Shaping a nanobody against UPF0102 protein AAur_2443

This site on UPF0102 protein AAur_2443 poses a mixed chemical problem: hydrophobic side chains lie among acidic and basic ones, spread over strands, helices and loops. A binder has to bury the oily surface without stranding polar groups away from water.

The target sequence is: MVVMRAKDLLGRSGEALAADFLENQGMRIVDRNWRCPDGEIDIVAIDGDTLVVAEVKTRKSLDYGHPFEAVDAAKLARLHRLSSSWCRQHQLNAPRRRIDVVSVIDNGVVEPQLEHLRGVC

The starting nanobody (VHH) is: QVQLVETGGGLVQAGGSLRLSCAASGSTSRIVDMGWFRQAPGKEREFVATIRLATGKTYYADSVKGRFTISRDNGKNMVYLQMHSLKPEDTAIYYCAAAGLTLRLDLDSFDYWGQGTQVTVSS

Backbone model:
């Protein structure tokens, strides 16, 4: 029997929900959980002519916070660098780029709530 | 350049099973979808099944739902078509196909094709 951490199970479920949500919005999901030495991208998608890097935030409850927390400038800068690294590795010329945040609140009992913030920078 | 090679075709009796395999090689990091199409003699090529590699989401033609399963091997750029309950009308050349990464809104374009593998179902 393999024991998985609750964080890993929750994050994976929230990421799958986020990917489905973004596809229903008309985006094409082209990569997930991409890793390089400088970090990780949760979801890479294409929205028309725009490359989208989506950060997924998953929580079970709102007891101690809000579904959206501001993404700080250091994190945004890292995501921009990661988007460039992804494009370089995949040989994609993407002059239009966007960072999105998808917040997923899923306590496993009621239908999950999803909120999508387009273009946080 | 992406190359696709199908294997697993053959002769089988009605009600039987076959598993087709497709190996992708070359610039495979740029592939976003893979799928299977088939063409019977004298007929137009038709869609069978496709899988979105980033999500694992699958789509099937109505004629094969419940009988065929498309799947993938995450580490080796392999896609499989497991076929059960085969019927004579499943007889066709089966082609593996792949769609490449692009920013254009060309959502139904499969850019890469294999040579095909023959599946023959006898009654």
């Amino acid at each position: 029997m393999v024991v998985m951490r609750a964080k890993d199970l929750l994050g994976r479920s929230g990421e799958a929900l986020a990917a489905d949500f973004l596809e229903n919005q008309g985006m094409r999901i082209v990569d997930r959980n991409w890793r390089c030495p400088d970090g990780e991208i949760d979801i890479v998608a294409i929205d028309g002519d725009t490359l989208v890097v989506a950060e997924v935030k998953t929580r079970k409850s709102l007891d101690y916070g809000h579904p959206f927390e501001a993404v700080d400038a250091a994190k945004l800068a890292r995501l921009h660098r990661l988007s460039s690294s992804w494009c370089r590795q995949h040989q994609l010329n993407a002059p239009r780029r966007r960072i999105d945040v998808v917040s997923v609140i899923d306590n496993g009992v009621v239908e999950p709530q999803l909120e999508h913030l387009r273009g946080v920078c | 350049q992406v190359q696709l090679v199908e294997t697993g075709g053959g002769l089988v009796q009605a009600g039987g099973s076959l598993r087709l395999s497709c190996a992708a090689s070359g610039s495979t990091s740029r592939i976003v979808d893979m799928g299977w199409f088939r063409q019977a003699p004298g007929k137009e090529r038709e869609f069978v099944a496709t899988i979105r590699l980033a999500t694992g989401k699958t789509y099937y033609a109505d004629s094969v739902k419940g009988r065929f399963t498309i799947s993938r091997d995450n580490g080796k750029n392999m896609v499989y078509l497991q076929m059960h309950s085969l019927k004579p009308e499943d007889t066709a050349i089966y082609y593996c196909a792949a769609a490449g990464l692009t920013l254009r809104l060309d959502l139904d374009s499969f850019d890469y094709w294999g040579q095909g593998t023959q599946v023959t179902v006898s009654s």

All structures here are computed, and every verdict on binding rests on a prediction, not a measurement. Numbering is sequential along each chain, with no antibody scheme. Each design makes one swap in the template, the best design so far.

What does R52N do in the binder's CDR2, where arginine forms a salt bridge with target E23 and lies against target R28?

Result: The design comes out ahead in the prediction and becomes the template. N52 hydrogen-bonds to the backbone of target I29. Binder K57 takes over E23 and binder D33 pairs with R28, though binder T102 loses its backbone bond to R28. Removing a positive charge beside R28 probably allows better charge pairing.

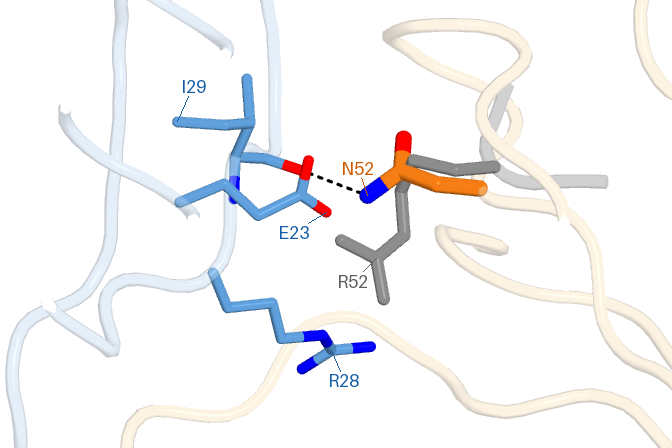
R52N with target E23, R28 and I29, showing the old side chain in gray, the new in orange and target residues in blue. These views use one predicted model apiece and draw its polar contacts as dashes; the text follows the consensus of the predictions, so the two can differ.

How does L107R fare in CDR3, where the binder's leucine has no steady target contact?

Result: The calculation favors it, and the swap is kept. R107 only grazes target G26, M27 and R28, so the contacts do not explain the gain.

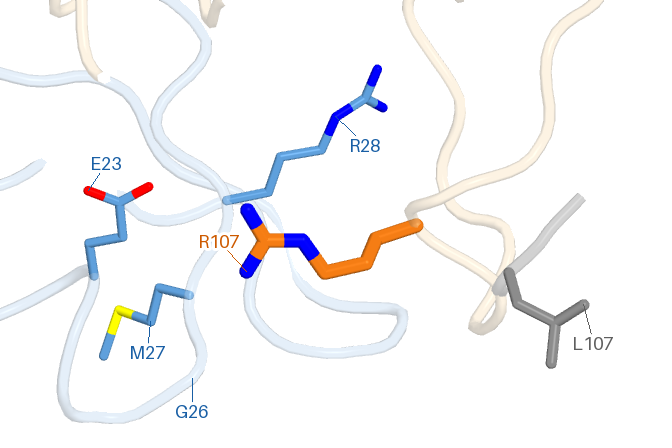
L107R near target E23, G26, M27 and R28, with the old binder laid onto the new pose.

Binder V32, in CDR1, rests against target R28 and V30. What happens with V32L?

Result: This design falls far behind in the prediction. Leucine touches the same residues, but the backbone of binder G100 loses a hydrogen bond to R28. The longer side chain may push the neighboring CDR3 out of position.

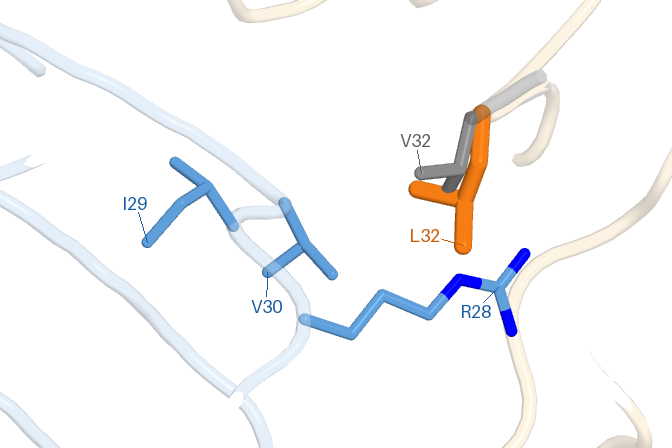
V32L beside target R28, I29 and V30.

What comes of R104F, at a CDR3 arginine that has no regular partner on the target?

Result: It is favored by the calculation and joins the template. F104 lies against target G48 and D49, with a hydrogen bond between its backbone and that of G48. Nearby contacts rearrange, and binder L101 reaches target I46. The ring likely helps seat CDR3 on the target loop.

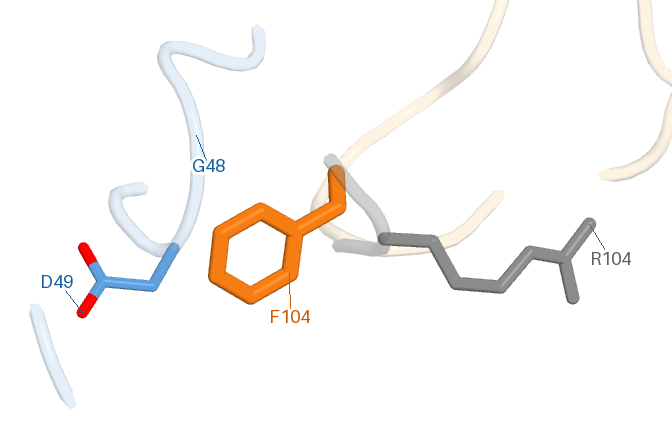
R104F with target G48 and D49.

In CDR1, binder R30 hydrogen-bonds to the backbone of target H90 and Q91. How does R30W compare?

Result: The swap is disfavored by the calculation, so R30 stays. Tryptophan touches both residues without the hydrogen bonds, and binder L101 loses target I46. Backbone carbonyls at this helix end probably suit arginine's donors better than a large ring.

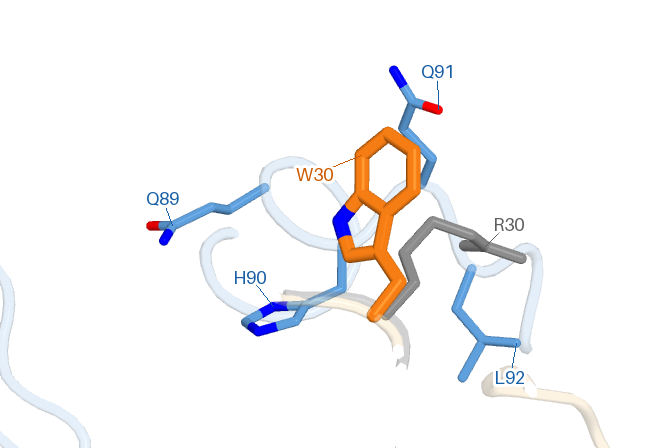
R30W beside target Q89, H90, Q91 and L92.

What follows from F104G, which removes the binder's ring from target G48 and D49?

Result: It comes out behind in the prediction. The backbone bond to G48 survives, but the packing against the loop goes, suggesting that the side chain itself contributes. Glycine may also make CDR3 floppier.

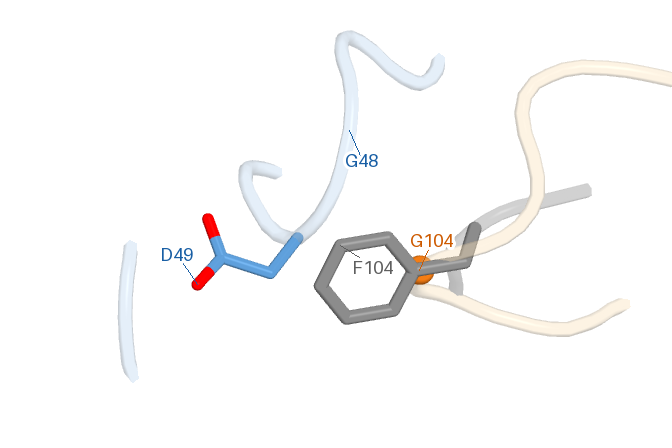
F104G with target G48 and D49.

Binder V32 now touches only target V30. What does V32Q do?

Result: The calculation strongly disfavors it. No reliable binding arrangement emerges, so new contacts cannot be read. Since both leucine and glutamine fare poorly, the position seems to need valine's compact, branched shape.

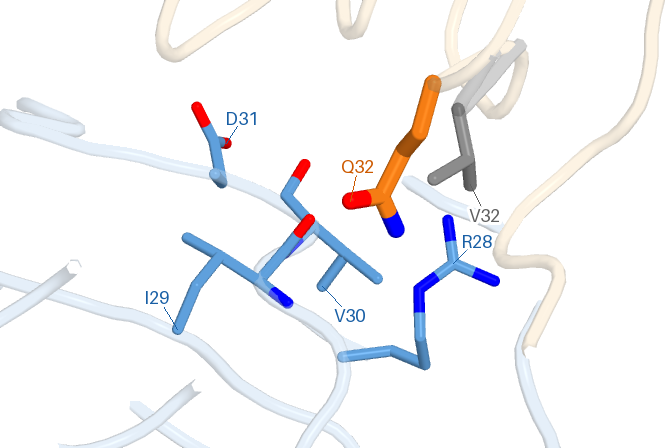
V32Q laid onto the earlier design's pose, near target R28, I29, V30 and D31.

What is the effect of Y59F, which takes the hydroxyl from a binder CDR2 tyrosine that just brushes target E23?

Result: The prediction is about level, and the template is unchanged. F59 makes no lasting contact, so the hydroxyl probably adds little.

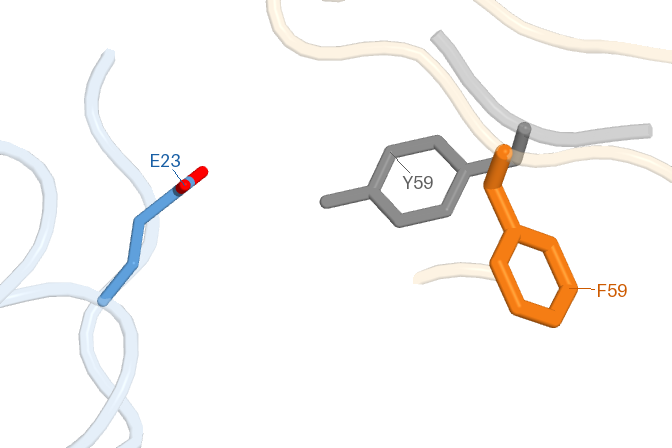
Y59F near target E23.

Binder A99, in CDR3, makes no consistent contact with the target. Where does A99I land?

Result: Ahead in the prediction, and it is carried forward. I99 has no steady target contact either, but binder L105 now reaches target I46. The larger side chain may brace the loop, an indirect effect that the contacts cannot establish.

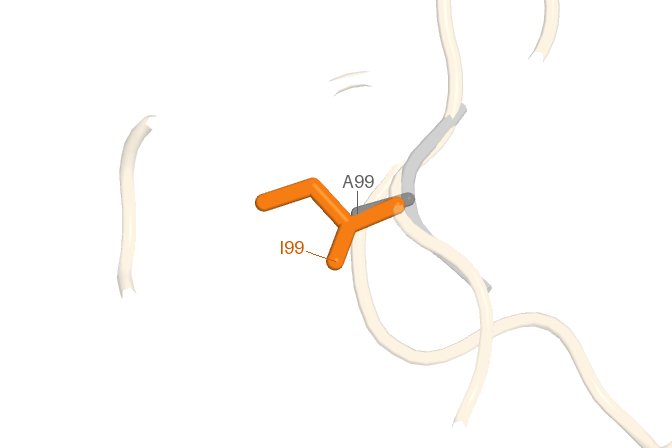
A99I, with no target residue close enough to draw.

In CDR2, binder A54 sits against target I29, V30 and D31. How does A54Y fare?

Result: It comes out far behind in the prediction. Tyrosine keeps those neighbors, adds target R32 and hydrogen-bonds to the V30 backbone, while its own backbone bonds to R32. However, binder K57 loses its salt bridge to target E23, which binder T55 now hydrogen-bonds. The bulk probably shifts CDR2 at a cost the added contacts cannot repay.

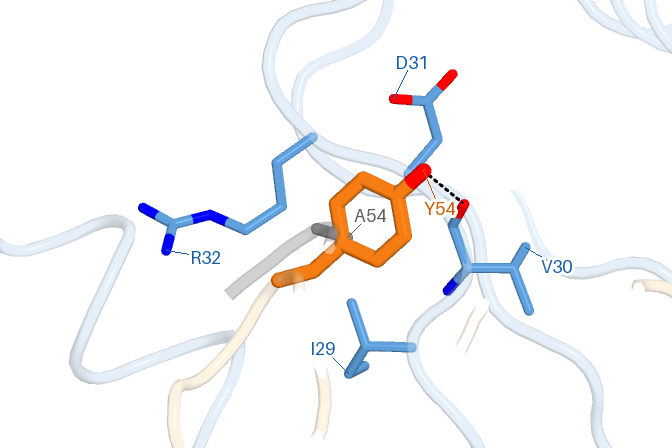
A54Y with target I29, V30, D31 and R32.

What about A54L, which replaces the same alanine, against target I29, V30 and D31, with an aliphatic chain?

Result: This too is heavily disfavored by the calculation. Leucine keeps alanine's partners, but binder K57 again loses its salt bridge, and binder R30 loses its bond to target Q91. Similar disruption from such different side chains points to size as the likely problem.

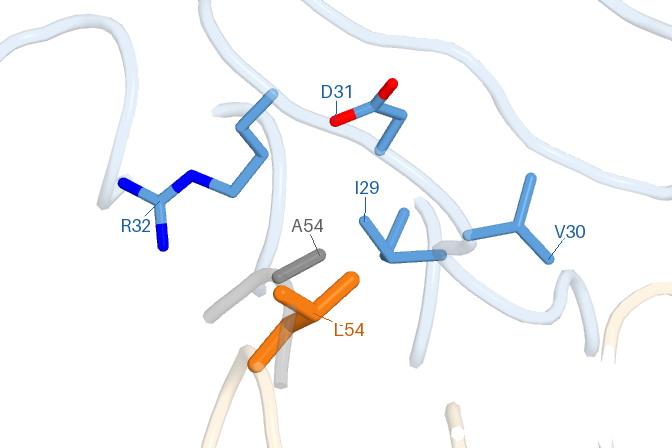
A54L with target I29, V30, D31 and R32.

Binder F104 lies against target G48 and D49. What does adding a hydroxyl through F104Y do?

Result: The design roughly ties with the template in the prediction, and F104 stays. Tyrosine reproduces the packing and the backbone bond, so the shared ring appears to be what matters.

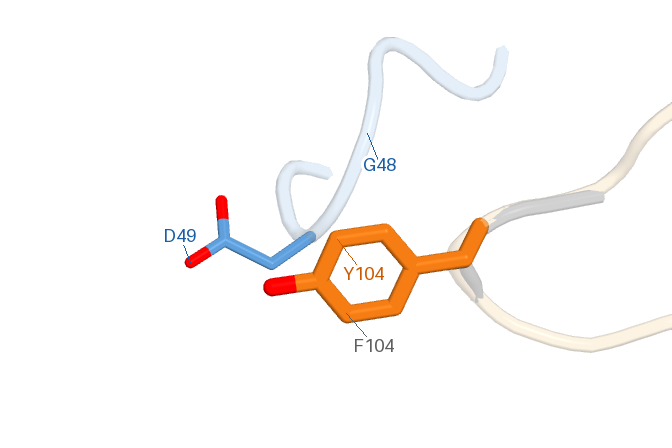
F104Y beside target G48 and D49.

How does Y59T compare, given that binder Y59 has no steady target contact in the current template?

Result: The calculation finds little difference, and the swap is not kept. Threonine also stays clear of the target, suggesting that the ring here is dispensable.

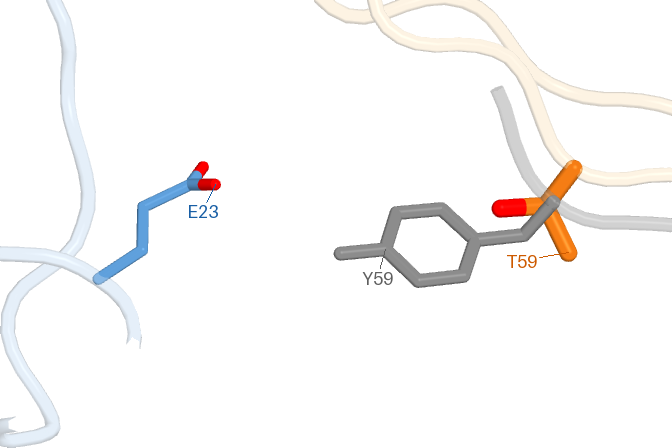
Y59T near target E23.

In CDR3, binder L101 nestles among target V30, W86, H90 and L92. What happens with L101K?

Result: The prediction puts it far behind. Lysine still touches V30, W86 and H90 but loses L92, and binder R30 loses its bond to H90. Burying a charge in this largely hydrophobic patch is probably costly.

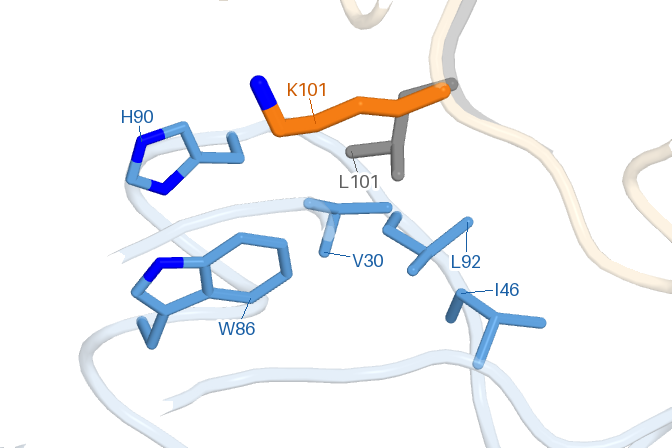
L101K among target V30, I46, W86, H90 and L92.

And L101Y, which offers a ring where the binder's leucine meets target V30, W86, H90 and L92?

Result: It is disfavored by a wide margin in the calculation, which yields no dependable placement of the binder. Taken with lysine, this suggests that the patch selects for leucine's size and shape as well as its oiliness.

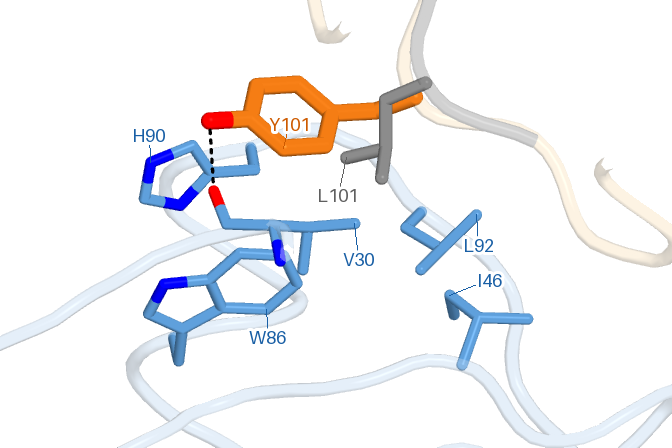
L101Y with target V30, I46, W86, H90 and L92.

Binder N52 hydrogen-bonds to the backbone of target I29. What does N52R, restoring the starting residue, do in this template?

Result: The reversal comes out behind in the prediction. Arginine regains its salt bridge with target E23 but presses against the positive target R28, and binder D106 loses its backbone bond to R28. Repulsion plausibly outweighs the recovered bridge.

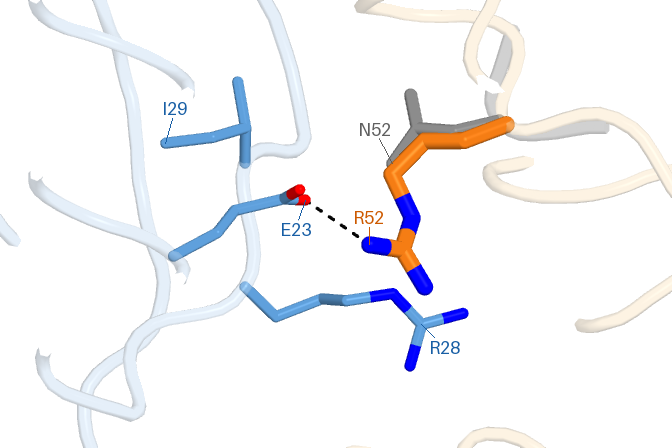
N52R beside target E23, R28 and I29.

With I99 now in the binder, how does F104G, removing the ring from target G48 and D49, turn out?

Result: The calculation again disfavors it. Glycine keeps only the backbone bond to G48, and binder L105 loses target R28 and I46. The ring seems to help position its neighbor too.

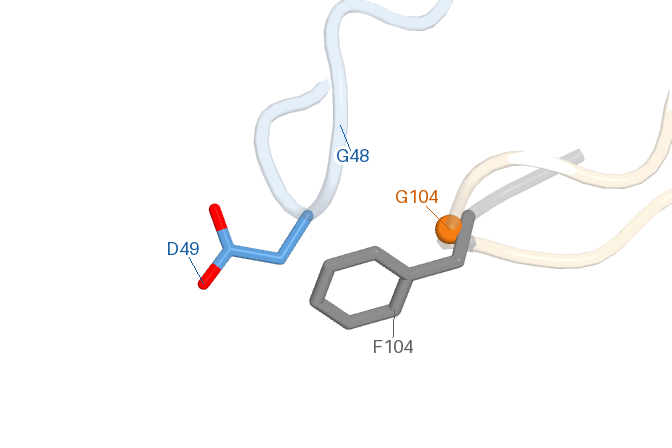
F104G near target G48 and D49.

What does Y59F do in the template carrying I99, where the binder's tyrosine has no regular target partner?

Result: The prediction hardly moves, so Y59 remains. Phenylalanine finds no partner either, consistent with a position outside the working interface.

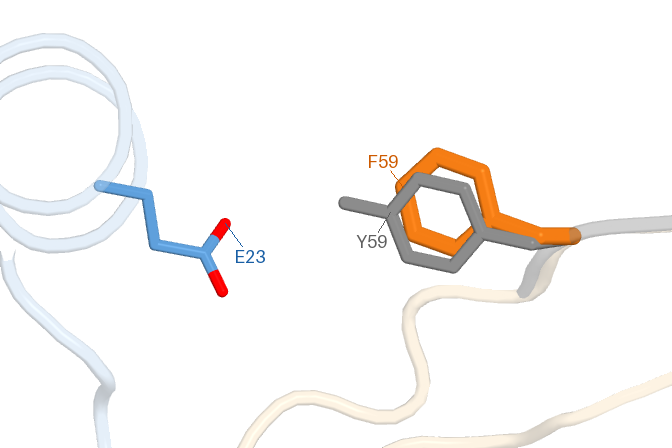
Y59F with target E23.

The best design overall carries R52N/A99I/R104F/L107R. It comes out far ahead of the start in the prediction, and its interface is modelled with confidence.

Its sequence is: QVQLVETGGGLVQAGGSLRLSCAASGSTSRIVDMGWFRQAPGKEREFVATINLATGKTYYADSVKGRFTISRDNGKNMVYLQMHSLKPEDTAIYYCAAIGLTLFLDRDSFDYWGQGTQVTVSS

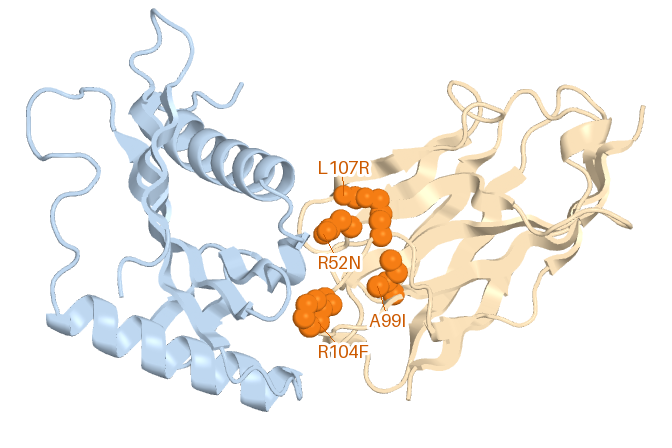
The whole final complex, with the target pale blue, the binder pale orange and side chains that differ from the start as orange spheres.

What does this target want from a binder? The predictions favor a hydrophobic CDR3: leucine at binder 101 against target V30, W86, H90 and L92, and an aromatic ring at binder 104 against target G48 and D49. Binder L103 and L105, never swapped here, extend that surface over target I46. Binder I99 and R107 are also favored, for less clear reasons, with R107 sitting near the like charge of target R28.

Around this core, they favor compact binder residues along the target strand, V32 and A54, and side chains that hydrogen-bond to target backbone, R30 and N52. Modelled salt bridges join binder D33, K57 and framework K76 to target R28, E23 and D31, respectively. Binder position 59 tolerates the changes tried. In the binder, the predictions argue against longer side chains at 32 or 54, lysine or tyrosine at 101, tryptophan at 30, arginine at 52 and loss of the ring at 104.